Engineer: The target is an ASCH domain-containing protein from Rhodococcus.

Target sequence: MTVAERIRPVGTRFERTLLARPGAIPDTTTRVTWLQGGRLYCDLRRPATLPMVTASALAEMEIDDLVALASQDGFAGRLLDRGDHVEWERAVSFHPLGPTPDAGTLATLDADTLVEHGVFEEYTEHWRITDVSPDIEEYLLEDVETGATAVLVRVGEYFAFGRSRDRAIGSEPLVEQILGAATVSDARALLDCEIAVGRIEDDRWTITASTLPFRAGGKLQPVFGHEIHTRDTAFDGRPVTRRWRSIDSTPRSDT

Starting minibinder: MSEEELDDLRREAGEAYMEFLRELRKEYKSVSDPEERKRLAESLVRRLEDFKAYWAGILAEAER

Predicted starting complex, target first:
Amino acid sequence: MTVAERIRPVGTRFERTLLARPGAIPDTTTRVTWLQGGRLYCDLRRPATLPMVTASALAEMEIDDLVALASQDGFAGRLLDRGDHVEWERAVSFHPLGPTPDAGTLATLDADTLVEHGVFEEYTEHWRITDVSPDIEEYLLEDVETGATAVLVRVGEYFAFGRSRDRAIGSEPLVEQILGAATVSDARALLDCEIAVGRIEDDRWTITASTLPFRAGGKLQPVFGHEIHTRDTAFDGRPVTRRWRSIDSTPRSDT
Amino acid sequence: MSEEELDDLRREAGEAYMEFLRELRKEYKSVSDPEERKRLAESLVRRLEDFKAYWAGILAEAER
Repeated sequence: MTVAERIRPVGTRFERTLLARPGAIPDTTTRVTWLQGGRLYCDLRRPATLPMVTASALAEMEIDDLVALASQDGFAGRLLDRGDHVEWERAVSFHPLGPTPDAGTLATLDADTLVEHGVFEEYTEHWRITDVSPDIEEYLLEDVETGATAVLVRVGEYFAFGRSRDRAIGSEPLVEQILGAATVSDARALLDCEIAVGRIEDDRWTITASTLPFRAGGKLQPVFGHEIHTRDTAFDGRPVTRRWRSIDSTPRSDT
Repeated sequence: MSEEELDDLRREAGEAYMEFLRELRKEYKSVSDPEERKRLAESLVRRLEDFKAYWAGILAEAER
């Protein structure tokens, strides 16, 4: 058997072209973008069957909207090198964490495609390389008011952003939690997690897709300084600013 | 199929999903026993995934 080339992607934008599992119809239609920085990544997954949800804020959503949006997925964190495979740490996760690590082997399939094979789950994914750039910015963030986690990655003119809920959710499937919520307000809060992707043009950071549909077309617009500030939409639809501190626990050398 | 026709089909898939979901929620609301509701919720999740897979197949064929 030939030894597959070990790969650890850096500064790369991927679109998934295939997900195959034994006994299932292959998925070629879900819109999946993985933006990989140096150490950090974001992954946004939106089904082609996703209903149009026209609410302009979480406070306007009905239960049916929330369940429909729960058909999306997204996660963000560090890509961890495990030697013979990688793990996608889910510091931000749209769905509750599963029982096993998100782990896969990566190898070149052809000039523009990587193949991923699951380590703990039996699956195959094909990832088309759409963009590569050495121009990378990445931040692991903590909301100064709520303690929520976020990941911001920029690779060339592309960015991705994931922010967690302010409070942890249970371990049951997200749809079950939505249906079992005591109030519609509680159900809405279960969807208050954003995974977004976008592009930068003339220093404008436009969100092109988000797990929160009303965010698409808007601006993330980070302001970098002692704190990092991003534009967000409050539960009731008001424009707001989130304040983040950068989490960097690795001391720099004094050489 | 044109991009406009594909977009129309995607819209149809989304509307069908919302209709299916509304019918499943009516069934869910009709059960008052907590244990039955939990089992029904688990079943509902699987049925929604099956519905999504069905339409994903239709869209994949149309995009060829």

Analyst: Every structure and binding outcome here is a computed prediction, not a measurement.

Engineer: Is the binder mutation R25H predicted to be beneficial, detrimental or neutral?

Analyst: Strongly detrimental. R25, on helix 1, lies against the target's I63 and L179 and forms a salt bridge with D64. The variant cannot be placed reliably, perhaps because histidine is shorter and mostly uncharged.

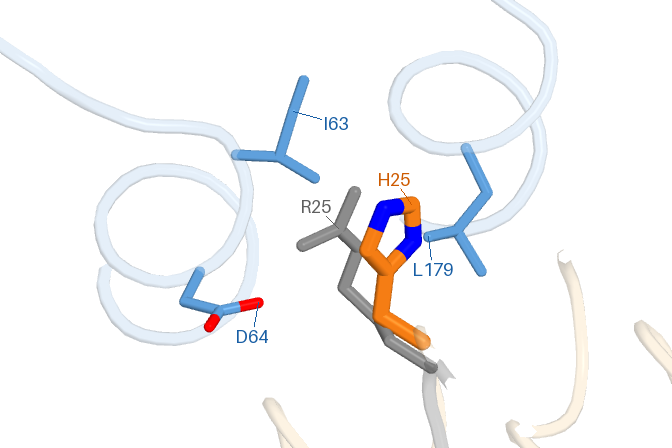
R25H overlaid on the earlier pose, with the old side chain gray, the new one orange, and target residues I63, D64 and L179 blue. Throughout, dashed lines are the polar contacts of just the one model drawn; some don't hold up in repeat predictions, and the text doesn't count them.

Engineer: Is binding lost with V45L?

Analyst: Yes, predicted binding declines sharply. V45, on helix 2, rests against the target's V175. With leucine no dependable pose emerges, suggesting that shape matters here as well as hydrophobicity.

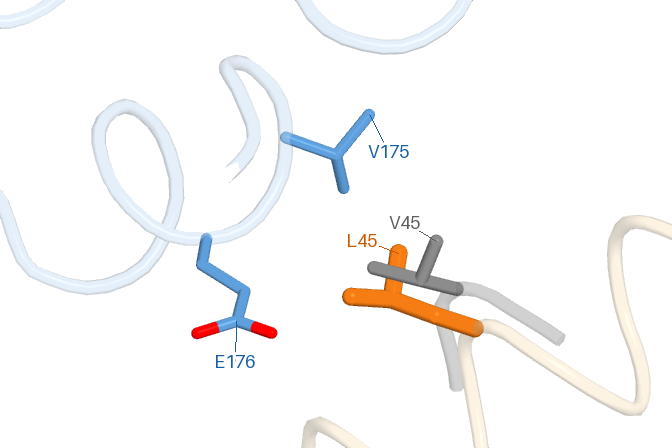
V45L overlaid on the earlier pose, near target residues V175 and E176.

Engineer: Is R10D a poorer binder than the working design?

Analyst: Yes, it is predicted to be far poorer. R10, on helix 1, sits near the target's R31, another positive charge. Aspartate should relieve that repulsion, yet the variant's placement is uncertain. The contacts don't explain why.

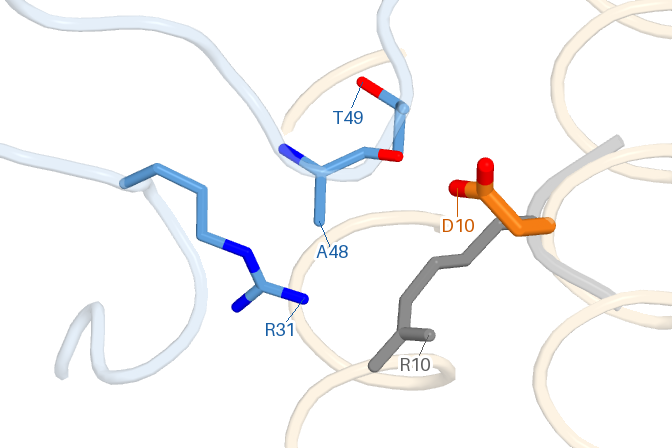
R10D overlaid on the earlier pose, near target residues R31, A48 and T49.

Engineer: Which binds more tightly, K38N or the working design?

Analyst: The working design, by prediction. K38, on helix 2, forms a salt bridge with the target's E172. Neutral asparagine cannot supply that pairing, which may be why the variant has no convincing pose.

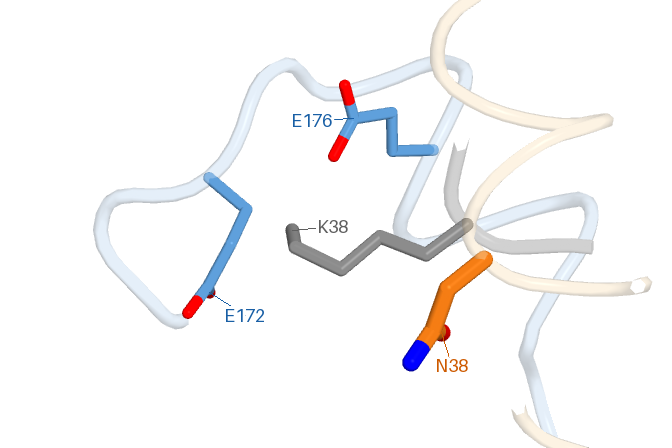
K38N with target residues E172 and E176.

Engineer: Would ordering E42R give me a better binder?

Analyst: Yes, a much better one is predicted, and it becomes the working design. E42, on helix 2, puts a negative charge near the target's E176. Arginine rests against that glutamate, probably turning repulsion into attraction. The binder's M18 and W55 also gain contacts with the target's A68 and T49, respectively.

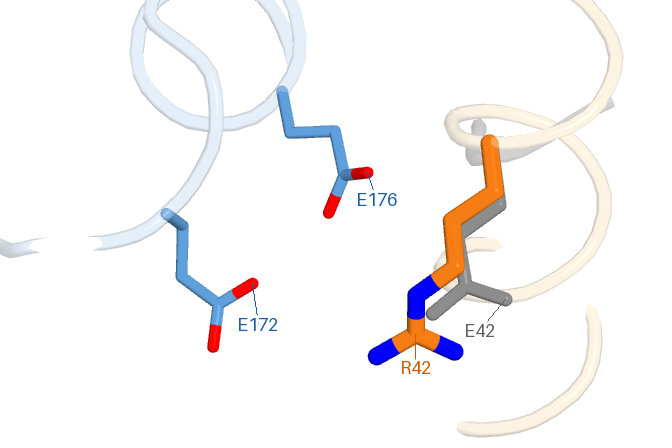
E42R with target residues E172 and E176.

Engineer: After A56L, how well does it bind?

Analyst: Much less well, the prediction says. A56, on helix 2, grazes the target's T29. Leucine meets D27 instead, while the binder's M18 loses the target's A68. The added bulk may shift the binder.

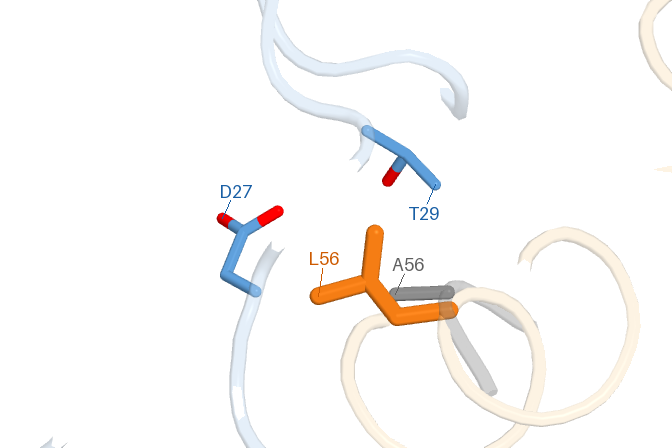
A56L with target residues D27 and T29.

Engineer: Which label fits L44W: beneficial, detrimental or neutral?

Analyst: Highly detrimental to predicted binding. In the working design, L44 on helix 2 just brushes the target's L179. The tryptophan variant has no reliable placement, possibly because its large ring does not fit.

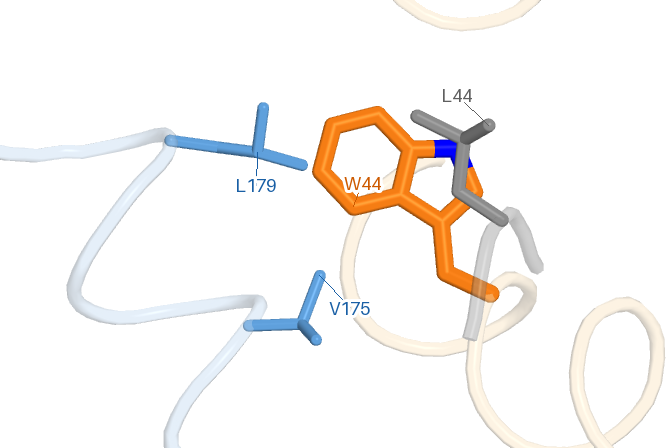
L44W overlaid on the earlier pose, near target residues V175 and L179.

Engineer: Does G14A cost any binding?

Analyst: Yes, modelled binding falls steeply. G14, on helix 1, skims the target's T49, L50 and P51. Alanine presses on P51, but the binder's A13, M18 and R42 lose their respective contacts with the target's T49, A68 and E176. Even a methyl group may prop the helix away from this loop.

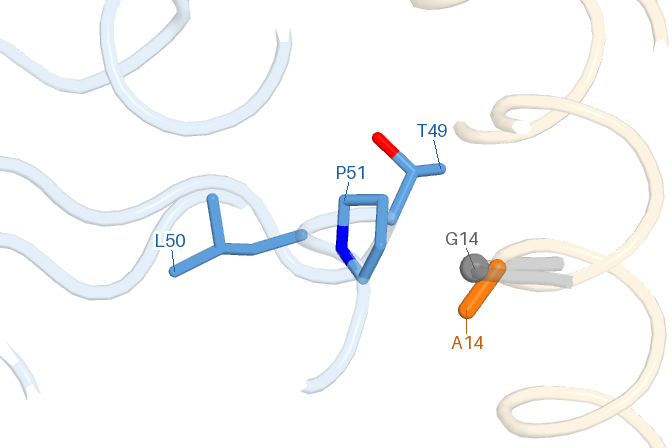
G14A with target residues T49, L50 and P51.

Engineer: Does Y17H make a poorer binder?

Analyst: Yes, it is expected to be much poorer. Y17, on helix 1, lies against the target's T49 and P51. Histidine leaves the pose unresolved, perhaps because its smaller, more polar ring covers that loop poorly.

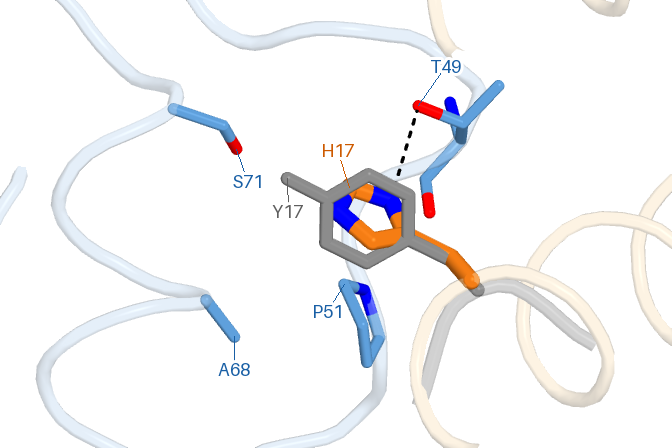
Y17H with target residues T49, P51, A68 and S71.

Engineer: Compare E63Y with the working design: which binds more tightly?

Analyst: The working design, by a wide predicted margin. E63, at the end of helix 2, lightly touches the target's T28 and T29. Tyrosine settles against T29, but the binder's M18 and L21 lose the target's A68, apparently trading central packing for an edge contact.

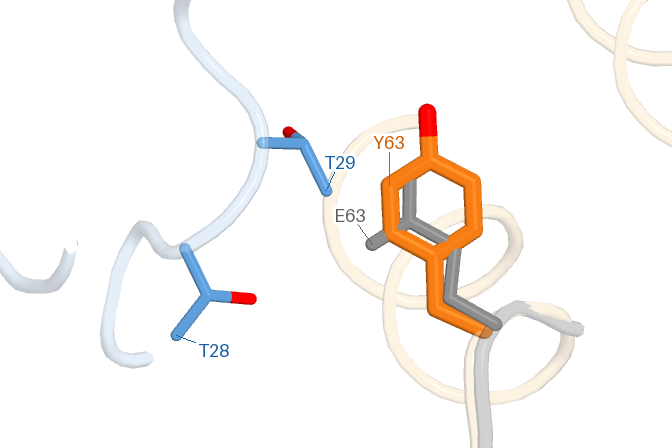
E63Y with target residues T28 and T29.

Engineer: Would R10L give me a better binder than I have now?

Analyst: No, a far worse one is predicted. Leucine removes the like charge near the target's R31 but yields no trustworthy pose. Since aspartate also fares badly, arginine may contribute something the contacts don't show.

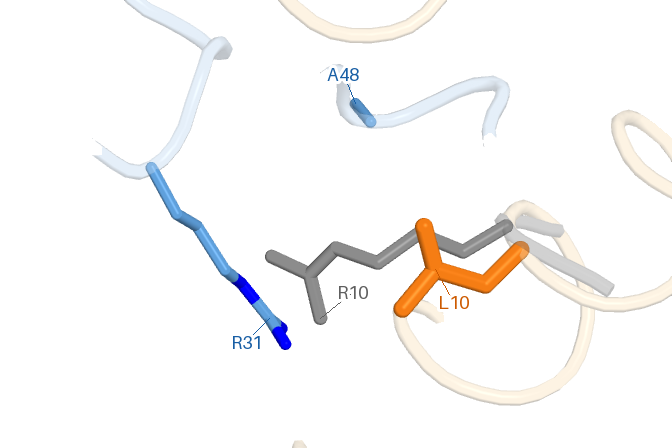
R10L overlaid on the earlier pose, near target residues R31 and A48.

Engineer: How well does it bind after A60L?

Analyst: Computed binding is far weaker. A60, on helix 2, grazes the target's T28 and T29, and leucine only brushes P26 and T28. The binder's R42 gains a salt bridge with the target's E172, but M18 and L21 lose the target's A68, and W55 loses its T49 contact. That lost packing seems to outweigh the bridge.

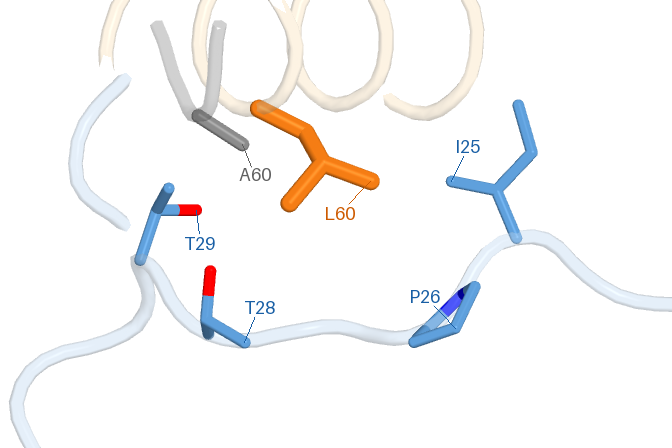
A60L with target residues I25, P26, T28 and T29.

Engineer: Is Y17Q beneficial, detrimental or neutral?

Analyst: It is predicted to be very detrimental. Glutamine keeps tyrosine's contact with the target's P51 but not T49. The binder's M18 and W55 also lose the target's A68 and T49, respectively. Together with histidine, this suggests the position needs a large aromatic surface.

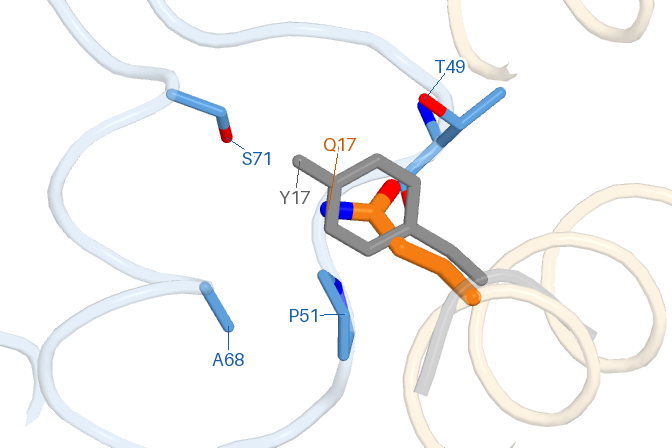
Y17Q with target residues T49, P51, A68 and S71.

Engineer: Is binding lost with L21I?

Analyst: No, predicted binding improves, so the mutation joins E42R in the working design. On helix 1, both side chains contact the target's D64, V67 and A68. Elsewhere, the binder's Y17 reaches the target's S71, V45 meets the target's P173, and K52 hydrogen-bonds to the S71 backbone. Isoleucine branches closer to the main chain and may seat the binder better.

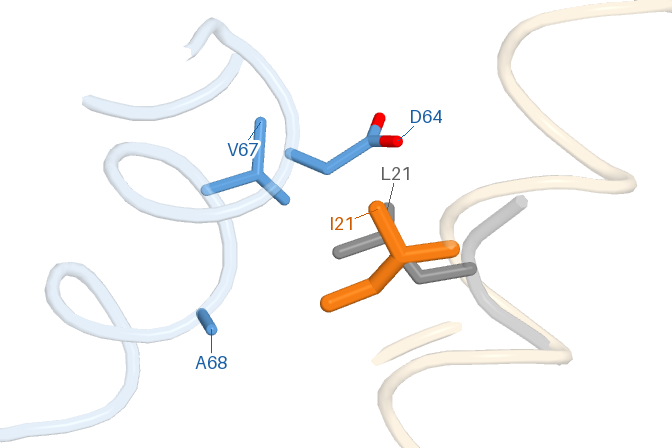
L21I with target residues D64, V67 and A68.

Engineer: Is W55L a poorer binder than that?

Analyst: No, it is predicted to be better, and it is carried forward. On helix 2, leucine keeps tryptophan's contact with the target's T49, though the binder's A13 loses its own. A smaller hydrophobic group may fit more easily, but the contacts don't account for the gain.

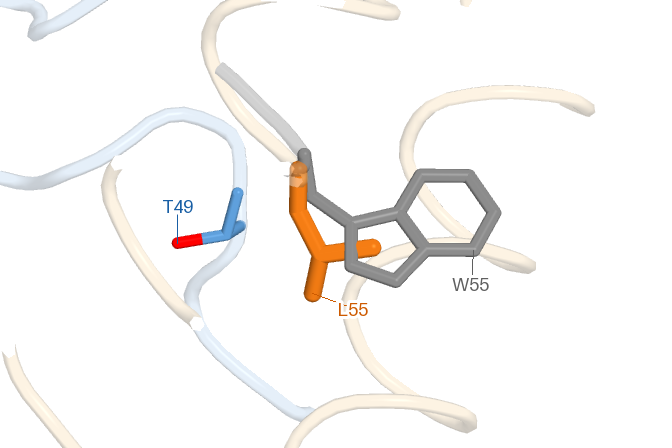
W55L with target residue T49.

Engineer: Which holds the target more tightly, M18Y or the working design?

Analyst: Neither; the predictions look equivalent, so M18 stays. This helix 1 methionine rests on the target's P51 and D64. Tyrosine keeps both, reaches A68 and hydrogen-bonds to D65. The cost of stripping water from polar groups may offset those additions.

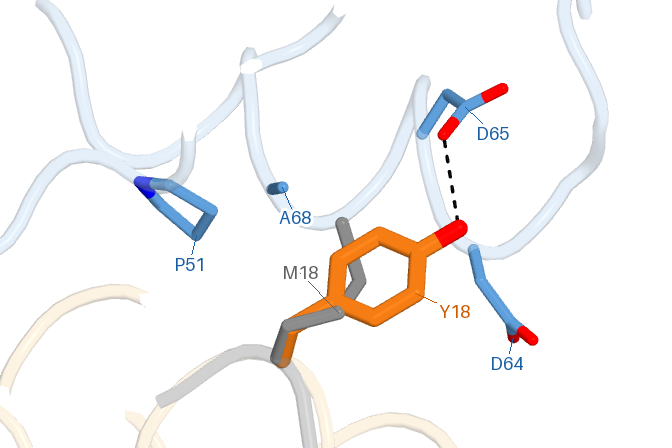
M18Y with target residues P51, D64, D65 and A68.

Engineer: Would ordering R25K get me a better binder?

Analyst: No, an equivalent one is expected, so R25 stays. Lysine keeps the contact with the target's I63 and the D64 salt bridge, and lies against D64 in place of L179. The binder's R22 also gains a bridge to D64. Given the histidine result, length and positive charge seem to be what count.

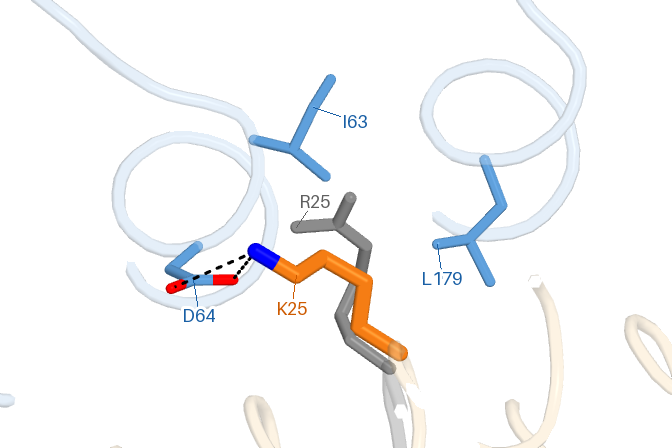
R25K with target residues I63, D64 and L179.

Engineer: Which design ranks best overall?

Analyst: E42R/L21I/W55L, which has a confidently modelled interface and is predicted to bind far better than the start.

Its sequence: MSEEELDDLRREAGEAYMEFIRELRKEYKSVSDPEERKRLARSLVRRLEDFKAYLAGILAEAER

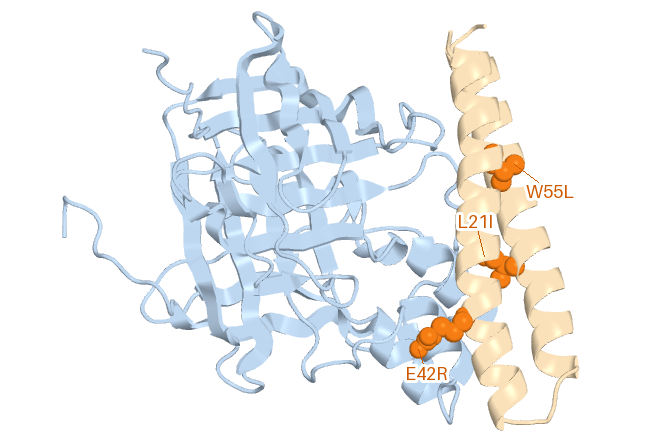
The final complex, with the target pale blue, the binder pale orange and the E42R/L21I/W55L side chains as orange spheres.

Engineer: What does this target want from a binder?

Analyst: The predictions favor long, positive side chains facing its acidic residues: arginine or lysine at binder position 25 for D64, and arginine at 42, which forms a salt bridge with E176 in the final design. They also favor keeping the binder's K38 and, despite the neighboring like charge, R10.

For packing, they favor tyrosine at 17 and methionine or tyrosine at 18 against the target's P51. Medium hydrophobic side chains suit the other tested packing sites: isoleucine at 21 against the target's V67 and A68, valine at 45 against its P173 and V175, and leucine at 55 against its T49.

They disfavor histidine at binder position 25, smaller polar residues at 17, and extra bulk at 14, 44, 45, 56, 60 and 63. On this target, a light contact does not imply room for a larger side chain.